A histidine near the C-terminal end of the target chain is the most distinctive residue of this site. Its ring can pack against a neighbor and also take part in hydrogen bonds, and it sits in a loop just after a helix that offers a glutamate, an isoleucine and a phenylalanine. Across from that helix lies another, with a lysine, a glutamine, a leucine and a methionine, and beside it a loop containing asparagine and leucine. The site is therefore mixed: greasy patches set among polar and charged groups.

The target is a helix-turn-helix transcriptional regulator from Lactobacillaceae, a type of protein that typically binds DNA. The binder is a nanobody, a single antibody domain that reaches its target mainly through three loops, CDR1, CDR2 and CDR3. The structures and every change in binding described here were computed, not measured in a laboratory.

Target sequence: MIVSCIKPKRVNLERIKELREKNNLTKSKMAQLMGFKTTEKYSRRESGEYSFQVDELPVLSEIFHVKIEKFFE

Starting nanobody: QVQLQESGGGLVQAGGSLRLSCAASGSFSDIDLNTWYRQAPGKQREWVATMYTEDVANYASSVEGRFTLSRDNAKNTVYLQMNSLKPEDTAVYYCNLLQNMRKYWGQGTQVTVSS

This is the structural model for those sequences.
Amino acid sequence: MIVSCIKPKRVNLERIKELREKNNLTKSKMAQLMGFKTTEKYSRRESGEYSFQVDELPVLSEIFHVKIEKFFE
Amino acid sequence: QVQLQESGGGLVQAGGSLRLSCAASGSFSDIDLNTWYRQAPGKQREWVATMYTEDVANYASSVEGRFTLSRDNAKNTVYLQMNSLKPEDTAVYYCNLLQNMRKYWGQGTQVTVSS
């Protein structure tokens, strides 16, 4: 009998970067759209230095018009 | 406070074209994001297109290649050029504007495409 586990999925930062670049959006514009006070707050999330918070992913979904599951590996 | 005025809807034959306008008024000076949605009778509202900057837009696959967004920043007006219209494009079209993290909606404009 094979025991299966629910596998955690990681946020796909490269996919988020690709979506931003495909739409010719700067990190500064992303910070503005997400309500971050500084561009650095967005940049640290996209680089992986800081995690996107769970309630920030729906904002990305609205910005890019893709389903939230598209932001996971 | 932003007030939106949509215009340009109407009746058109299949294969024809329409240009929708969404003009913002009041104290609103810049548009952060413009999104168009549409809703056909008995269906859920669906995303049509989003303009992120004057030169950058993204489109739903059902309209890509046929619809084009543009804007006139001096007038705080965005345009949705709709070409090669099909009966399935029949819907009420809604303009949405984002400014300072607030969303503003227009009242909708009817587009009817006859075969």

Residues are numbered sequentially along each chain, not by an antibody scheme. The histidine is H65 of the target, and the helix before it carries E62, I63 and F64. The starting nanobody had no reliably predicted placement on the target, so its contacts could not be described.

The first variant carried two CDR1 mutations, S29A and I31V. The first removed a hydroxyl, and the second trimmed a greasy side chain by one carbon. In silico the variant performed on a par with the start, which stayed the best design so far. Its placement was still uncertain, so the contacts could not explain the result.

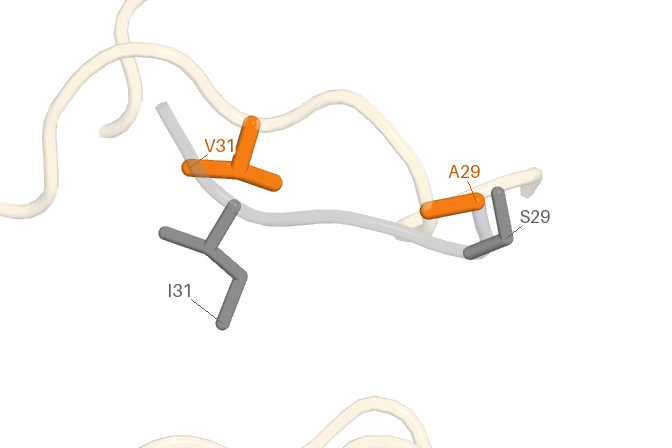
Close-up of S29A and I31V, with old side chains in gray and new ones in orange; target residues would be blue, but none is close enough to be drawn. Throughout, dashed lines are the polar contacts of just the one model drawn; the discussion ignores those that don't recur across predictions.

Two CDR2 mutations came next, Y52R and A57V, again on the starting sequence. Y52R replaced an aromatic ring with a long, positively charged chain, while A57V added a little greasy bulk. The variant was inferior by the score and was not kept. With no dependable pose before or after, neither mutation could be singled out.

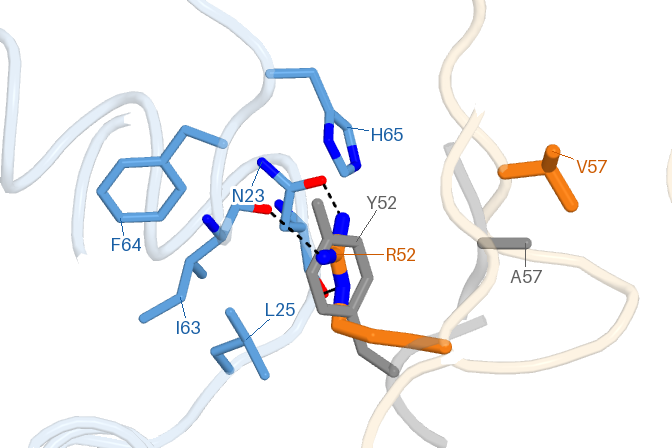
Close-up of Y52R and A57V near target residues N23, L25, I63, F64 and H65.

I31V then returned, this time beside V56T in CDR2, which exchanged a greasy side chain for a similarly sized one with a hydroxyl. This pair outperformed the start in silico and became the best design so far. It also gave a confident predicted pose: V31 packed against Q32 and L33 of the target, while T56 packed against N23 and N24 and hydrogen-bonded to N24. Threonine's polarity probably suited the asparagines, though the pair was not separated.

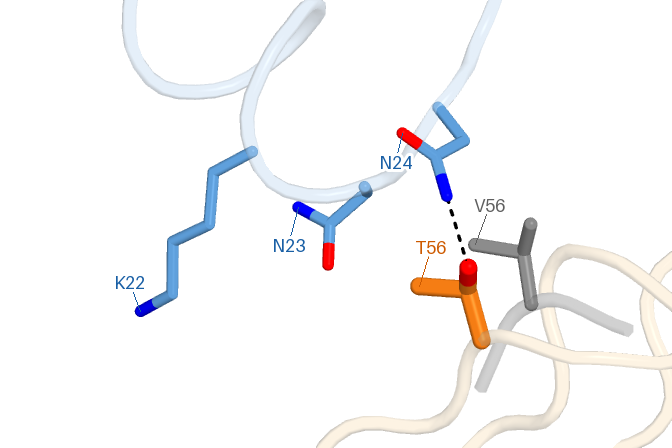
Close-up of V56T beside target residues K22, N23 and N24.

With a pose in hand, the old contacts could be read. The variant with Y52T and M101G altered CDR2 and CDR3 together. Y52 had packed against N23, L25 and I63 of the target and hydrogen-bonded to the backbone of I63; M101 had packed against M34 and G35. The variant was inferior by the score, and the best design so far stood. The confident pose was lost, perhaps because threonine has no aromatic ring to fill the place of Y52, although M101G may have contributed.

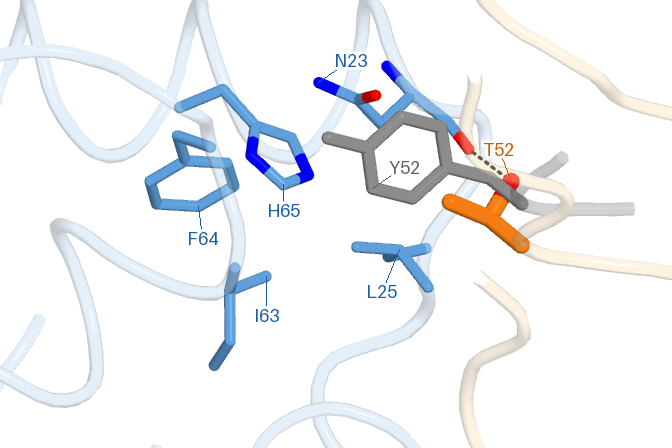
Close-up of Y52T near target residues N23, L25, I63, F64 and H65.

In CDR1, D30T was combined with L33Y. The binder's D30 had made only a slight contact with K29 of the target, whereas the binder's L33 had packed against the target's own L33. The pair underperformed by a wide margin in silico and was dropped. No trustworthy pose remained; the larger, more polar tyrosine may have fitted poorly where leucine had met leucine, but D30T changed at the same time.

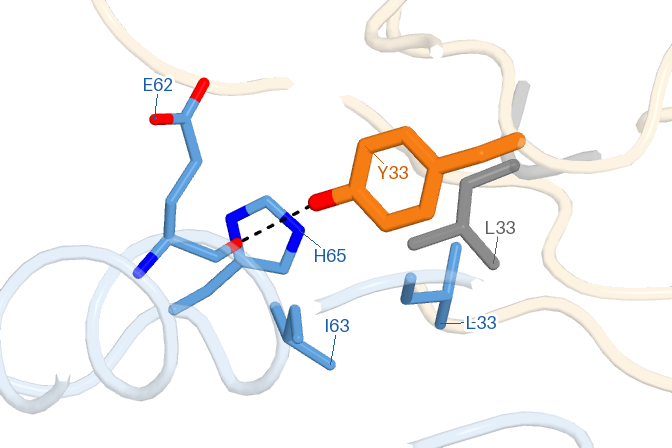
Close-up of L33Y in the binder near target residues L33, E62, I63 and H65.

Another CDR2 variant joined Y52S to D55G. Y52 still held its packing against N23, L25 and I63 and its hydrogen bond to the backbone of I63, while D55 had no lasting contact with the target. By the score the variant was far inferior, so the best design so far was unchanged. The predicted pose dissolved. Serine is probably too small to replace the tyrosine's packing, though the share due to D55G is unknown.

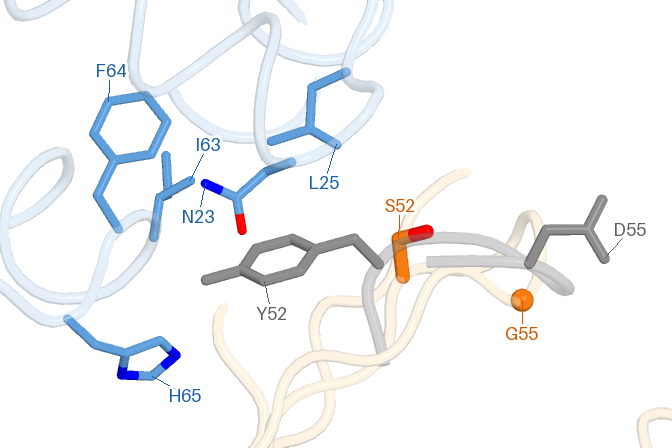
Close-up of Y52S and D55G near target residues N23, L25, I63, F64 and H65.

A single CDR1 mutation, D32Y, exchanged a negative charge for an aromatic ring. D32 had made no steady contact with the target. The variant outperformed its parent in silico and became the best design so far. Y32 touched the target's L33 only lightly, and the neighboring V31 now also packed against K29. A ring is probably better company for leucine than a carboxylate, but so light a contact may not account for the whole gain.

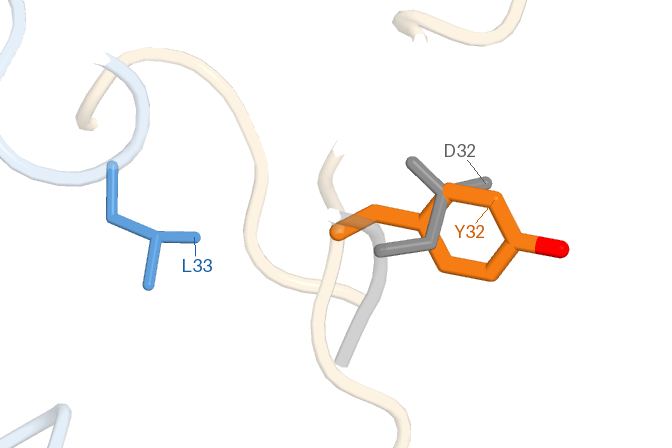
Close-up of D32Y beside target residue L33.

Y52N and T56P were then made together in CDR2. At stake were the contacts of Y52 with N23, L25 and the backbone of I63, and those of T56 with N23 and N24, including its hydrogen bond to N24. The variant was inferior by the score and was set aside. N52 packed only against L25, P56 just grazed N24, and T53 lost its packing against N24. D55 did gain packing with N24 and a salt bridge to K29, but these evidently did not make up for the losses.

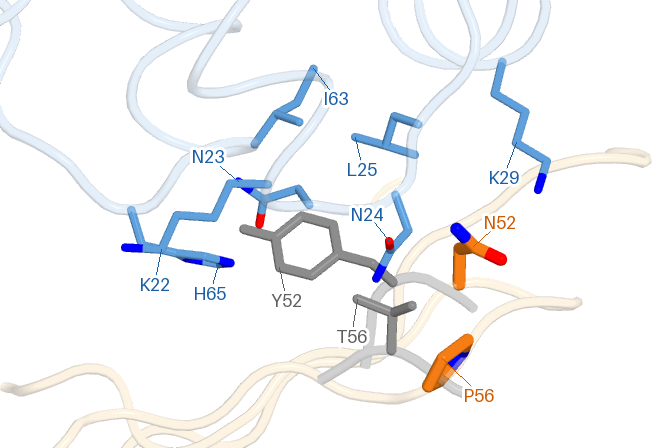
Close-up of Y52N and T56P near target residues K22, N23, N24, L25, K29, I63 and H65.

The variant with T50N and L98Q touched two loops. T50, in CDR2, had packed against H65 and hydrogen-bonded to it; L98, in CDR3, had made light contact with L33 and I63 of the target. The result was a large drop in silico, and the best design so far was retained. The confident pose disappeared. Placing a polar amide near leucine and isoleucine may have hurt, but the two mutations cannot be told apart.

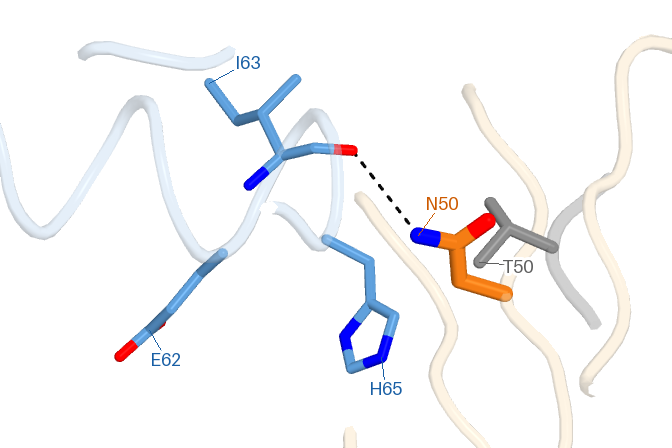
Close-up of T50N near target residues E62, I63 and H65.

Y52F offered a cleaner comparison, because it kept the ring and removed only the hydroxyl. Y52 had packed against N23, L25 and I63 and hydrogen-bonded to the backbone of I63. Alone, the mutation proved inferior by the score, and tyrosine stayed. F52 kept all three packing contacts but lost the hydrogen bond, which suggests that the hydroxyl contributed to predicted binding beyond what the ring provided.

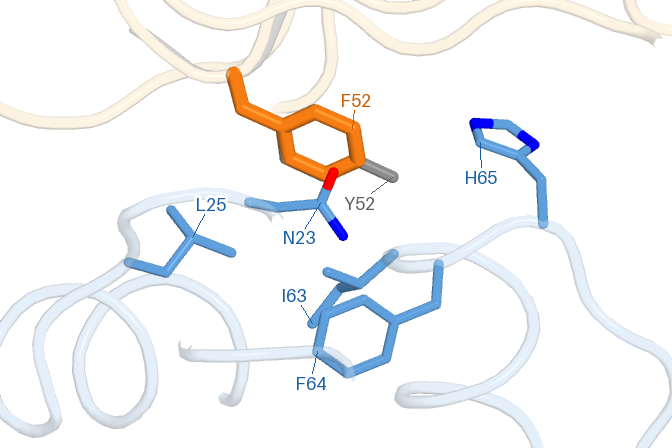
Close-up of Y52F near target residues N23, L25, I63, F64 and H65.

Y32S and Y52L removed two aromatic rings at once. Y32 had brushed the target's L33, and Y52 had made its usual packing contacts and hydrogen bond. The variant underperformed badly in silico and was not carried forward. No confident pose survived. Leucine is greasy but has neither ring nor hydroxyl, which may be why it could not stand in for Y52; the part played by Y32S is unresolved.

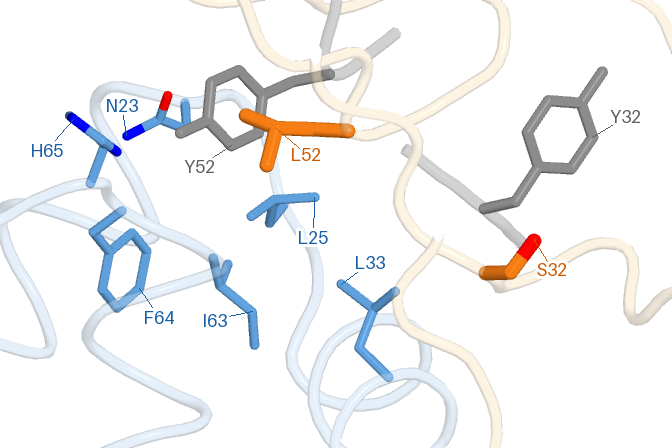
Close-up of Y32S and Y52L near target residues N23, L25, L33, I63, F64 and H65.

T50M and T56P replaced two CDR2 threonines. T50 had packed against and hydrogen-bonded to H65, and T56 had done the same with N24 while also packing against N23. By the score this variant was far inferior, leaving the best design so far in place. M50 packed against F64 and H65, and P56 against N24, but both hydrogen bonds were gone. So were the contact between the two L33 residues and the packing of T53 against N24. Losing two hydroxyls at polar spots is a likely cause.

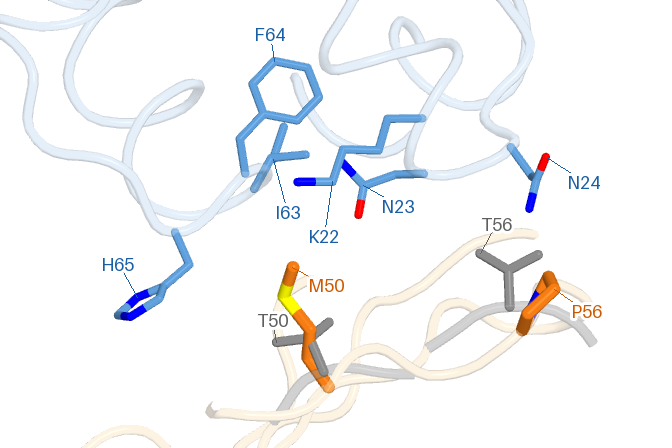
Close-up of T50M and T56P near target residues K22, N23, N24, I63, F64 and H65.

In CDR3, M101G was paired with K103S. M101 had packed against M34 and G35 of the target, and K103 had packed against E62 and formed a salt bridge with it. The pair was superior by the score and became the best design so far. G101 now made a backbone-to-backbone hydrogen bond with the target's L33, as N100 did with Q32. S103 hydrogen-bonded to E62, and L98 packed against I63, while T53 lost its contact with N24. The new backbone bonds may have outweighed the lost packing and salt bridge, but neither mutation was tested alone.

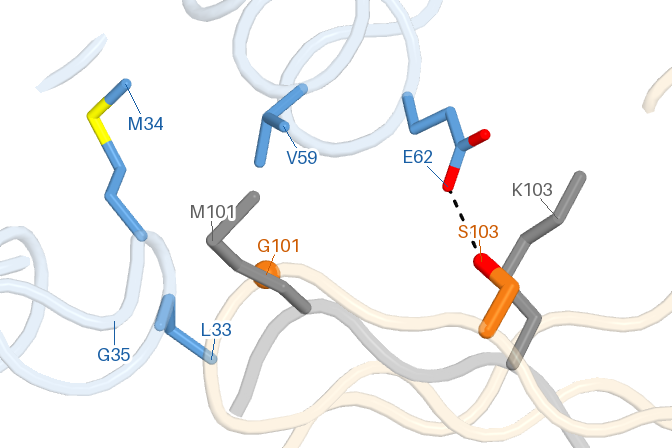
Close-up of M101G and K103S near target residues L33, M34, G35, V59 and E62.

Y32I kept a greasy side chain in CDR1 but gave up the aromatic ring. Y32 had made only light contact with the target's L33. The variant was inferior by the score, so Y32 remained. I32 touched L33 just as lightly. Elsewhere, T35 gained a hydrogen bond to H65, T50 packed against H65 and L98 against V59, while W47 lost its hydrogen bond to H65. On balance these contacts do not explain the drop.

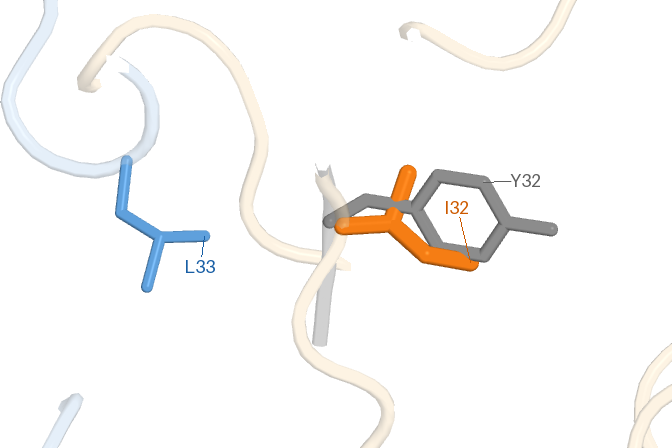
Close-up of Y32I beside target residue L33.

D30H and L33K brought two basic residues into CDR1. The binder's D30 had lightly touched Q32, and its L33 had packed against L33 and I63 of the target. The variant was far inferior in silico and was rejected. H30 touched Q32 as before. K33 packed against I63 and hydrogen-bonded to H65 and the backbone of E62, but no longer packed against the target's L33; W47 also lost its hydrogen bond to H65. A charged chain probably suits this greasy contact poorly, even with new hydrogen bonds.

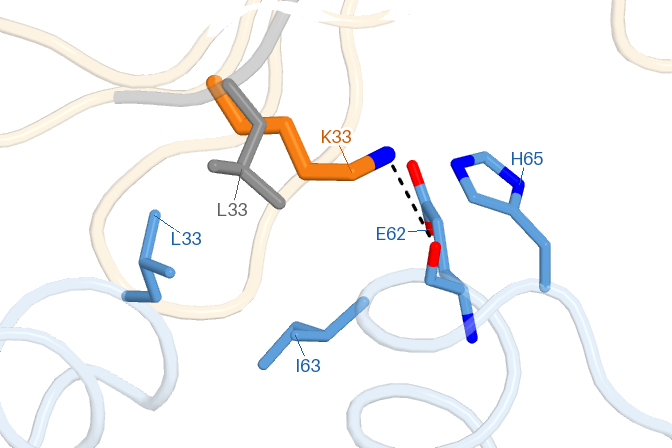
Close-up of L33K in the binder near target residues L33, E62, I63 and H65.

D30S tested that CDR1 position alone, trading a negative charge for a small hydroxyl. D30 had made only a light contact with Q32. The variant was level with its parent by the score, so the best design so far kept D30. S30 formed a hydrogen bond to Q32, but the extra contact brought no predicted benefit.

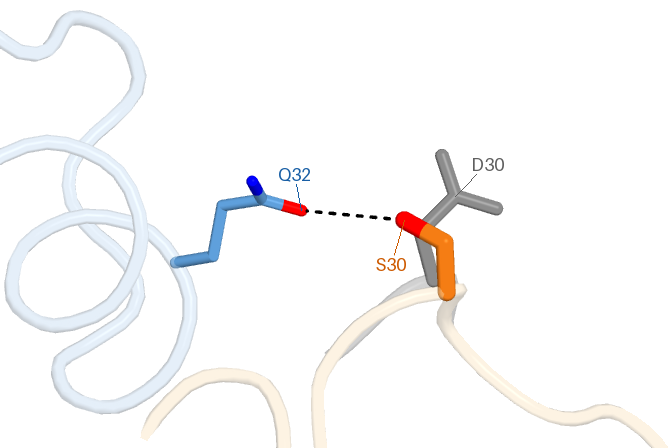
Close-up of D30S beside target residue Q32.

The overall best was therefore the design carrying I31V, V56T, D32Y, M101G and K103S. In silico it was far superior to the start, with a confident predicted interface.

Final nanobody: QVQLQESGGGLVQAGGSLRLSCAASGSFSDVYLNTWYRQAPGKQREWVATMYTEDTANYASSVEGRFTLSRDNAKNTVYLQMNSLKPEDTAVYYCNLLQNGRSYWGQGTQVTVSS

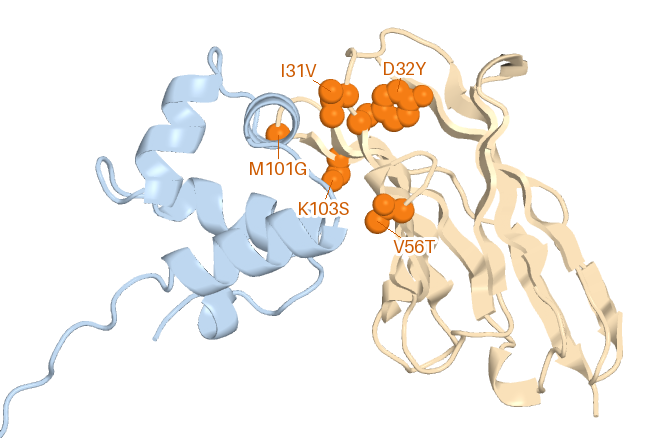
The whole final complex, with the target in pale blue, the binder in pale orange and the side chains that differ from the start shown as orange spheres.

Taken together, the predictions favor a binder that matches each part of this mixed surface. In CDR2, Y52 was the clearest anchor: none of its six replacements did as well, and Y52F alone showed that the ring without the hydroxyl was not enough. The position wants an aromatic side chain that can also hydrogen-bond to the backbone of I63. Near N23 and N24, a small polar residue such as T56 looks suitable, and proline is best avoided, although every change there came with another. N58 adds a hydrogen bond to N23.

Around H65, the model favors T50, T35 and W47, which combine packing with hydrogen bonding. Both replacements of T50 fared much worse, but always with a partner mutation. In CDR1, the binder's L33 should probably stay greasy and compact to meet L33 and I63 of the target; tyrosine and lysine did badly there, each alongside a change at D30. V31 packs nearby, and position 32 favored tyrosine over aspartate and isoleucine in single tests. D30 appears tolerant of serine.

In CDR3, glycine at 101 and serine at 103 were favored as a pair, with backbone hydrogen bonds to Q32 and L33 and a side-chain one to E62. L98 offers greasy packing against I63. The main things to avoid are losing the ring or hydroxyl of Y52, putting charge where the binder's L33 sits, and assuming that a new contact must improve predicted binding.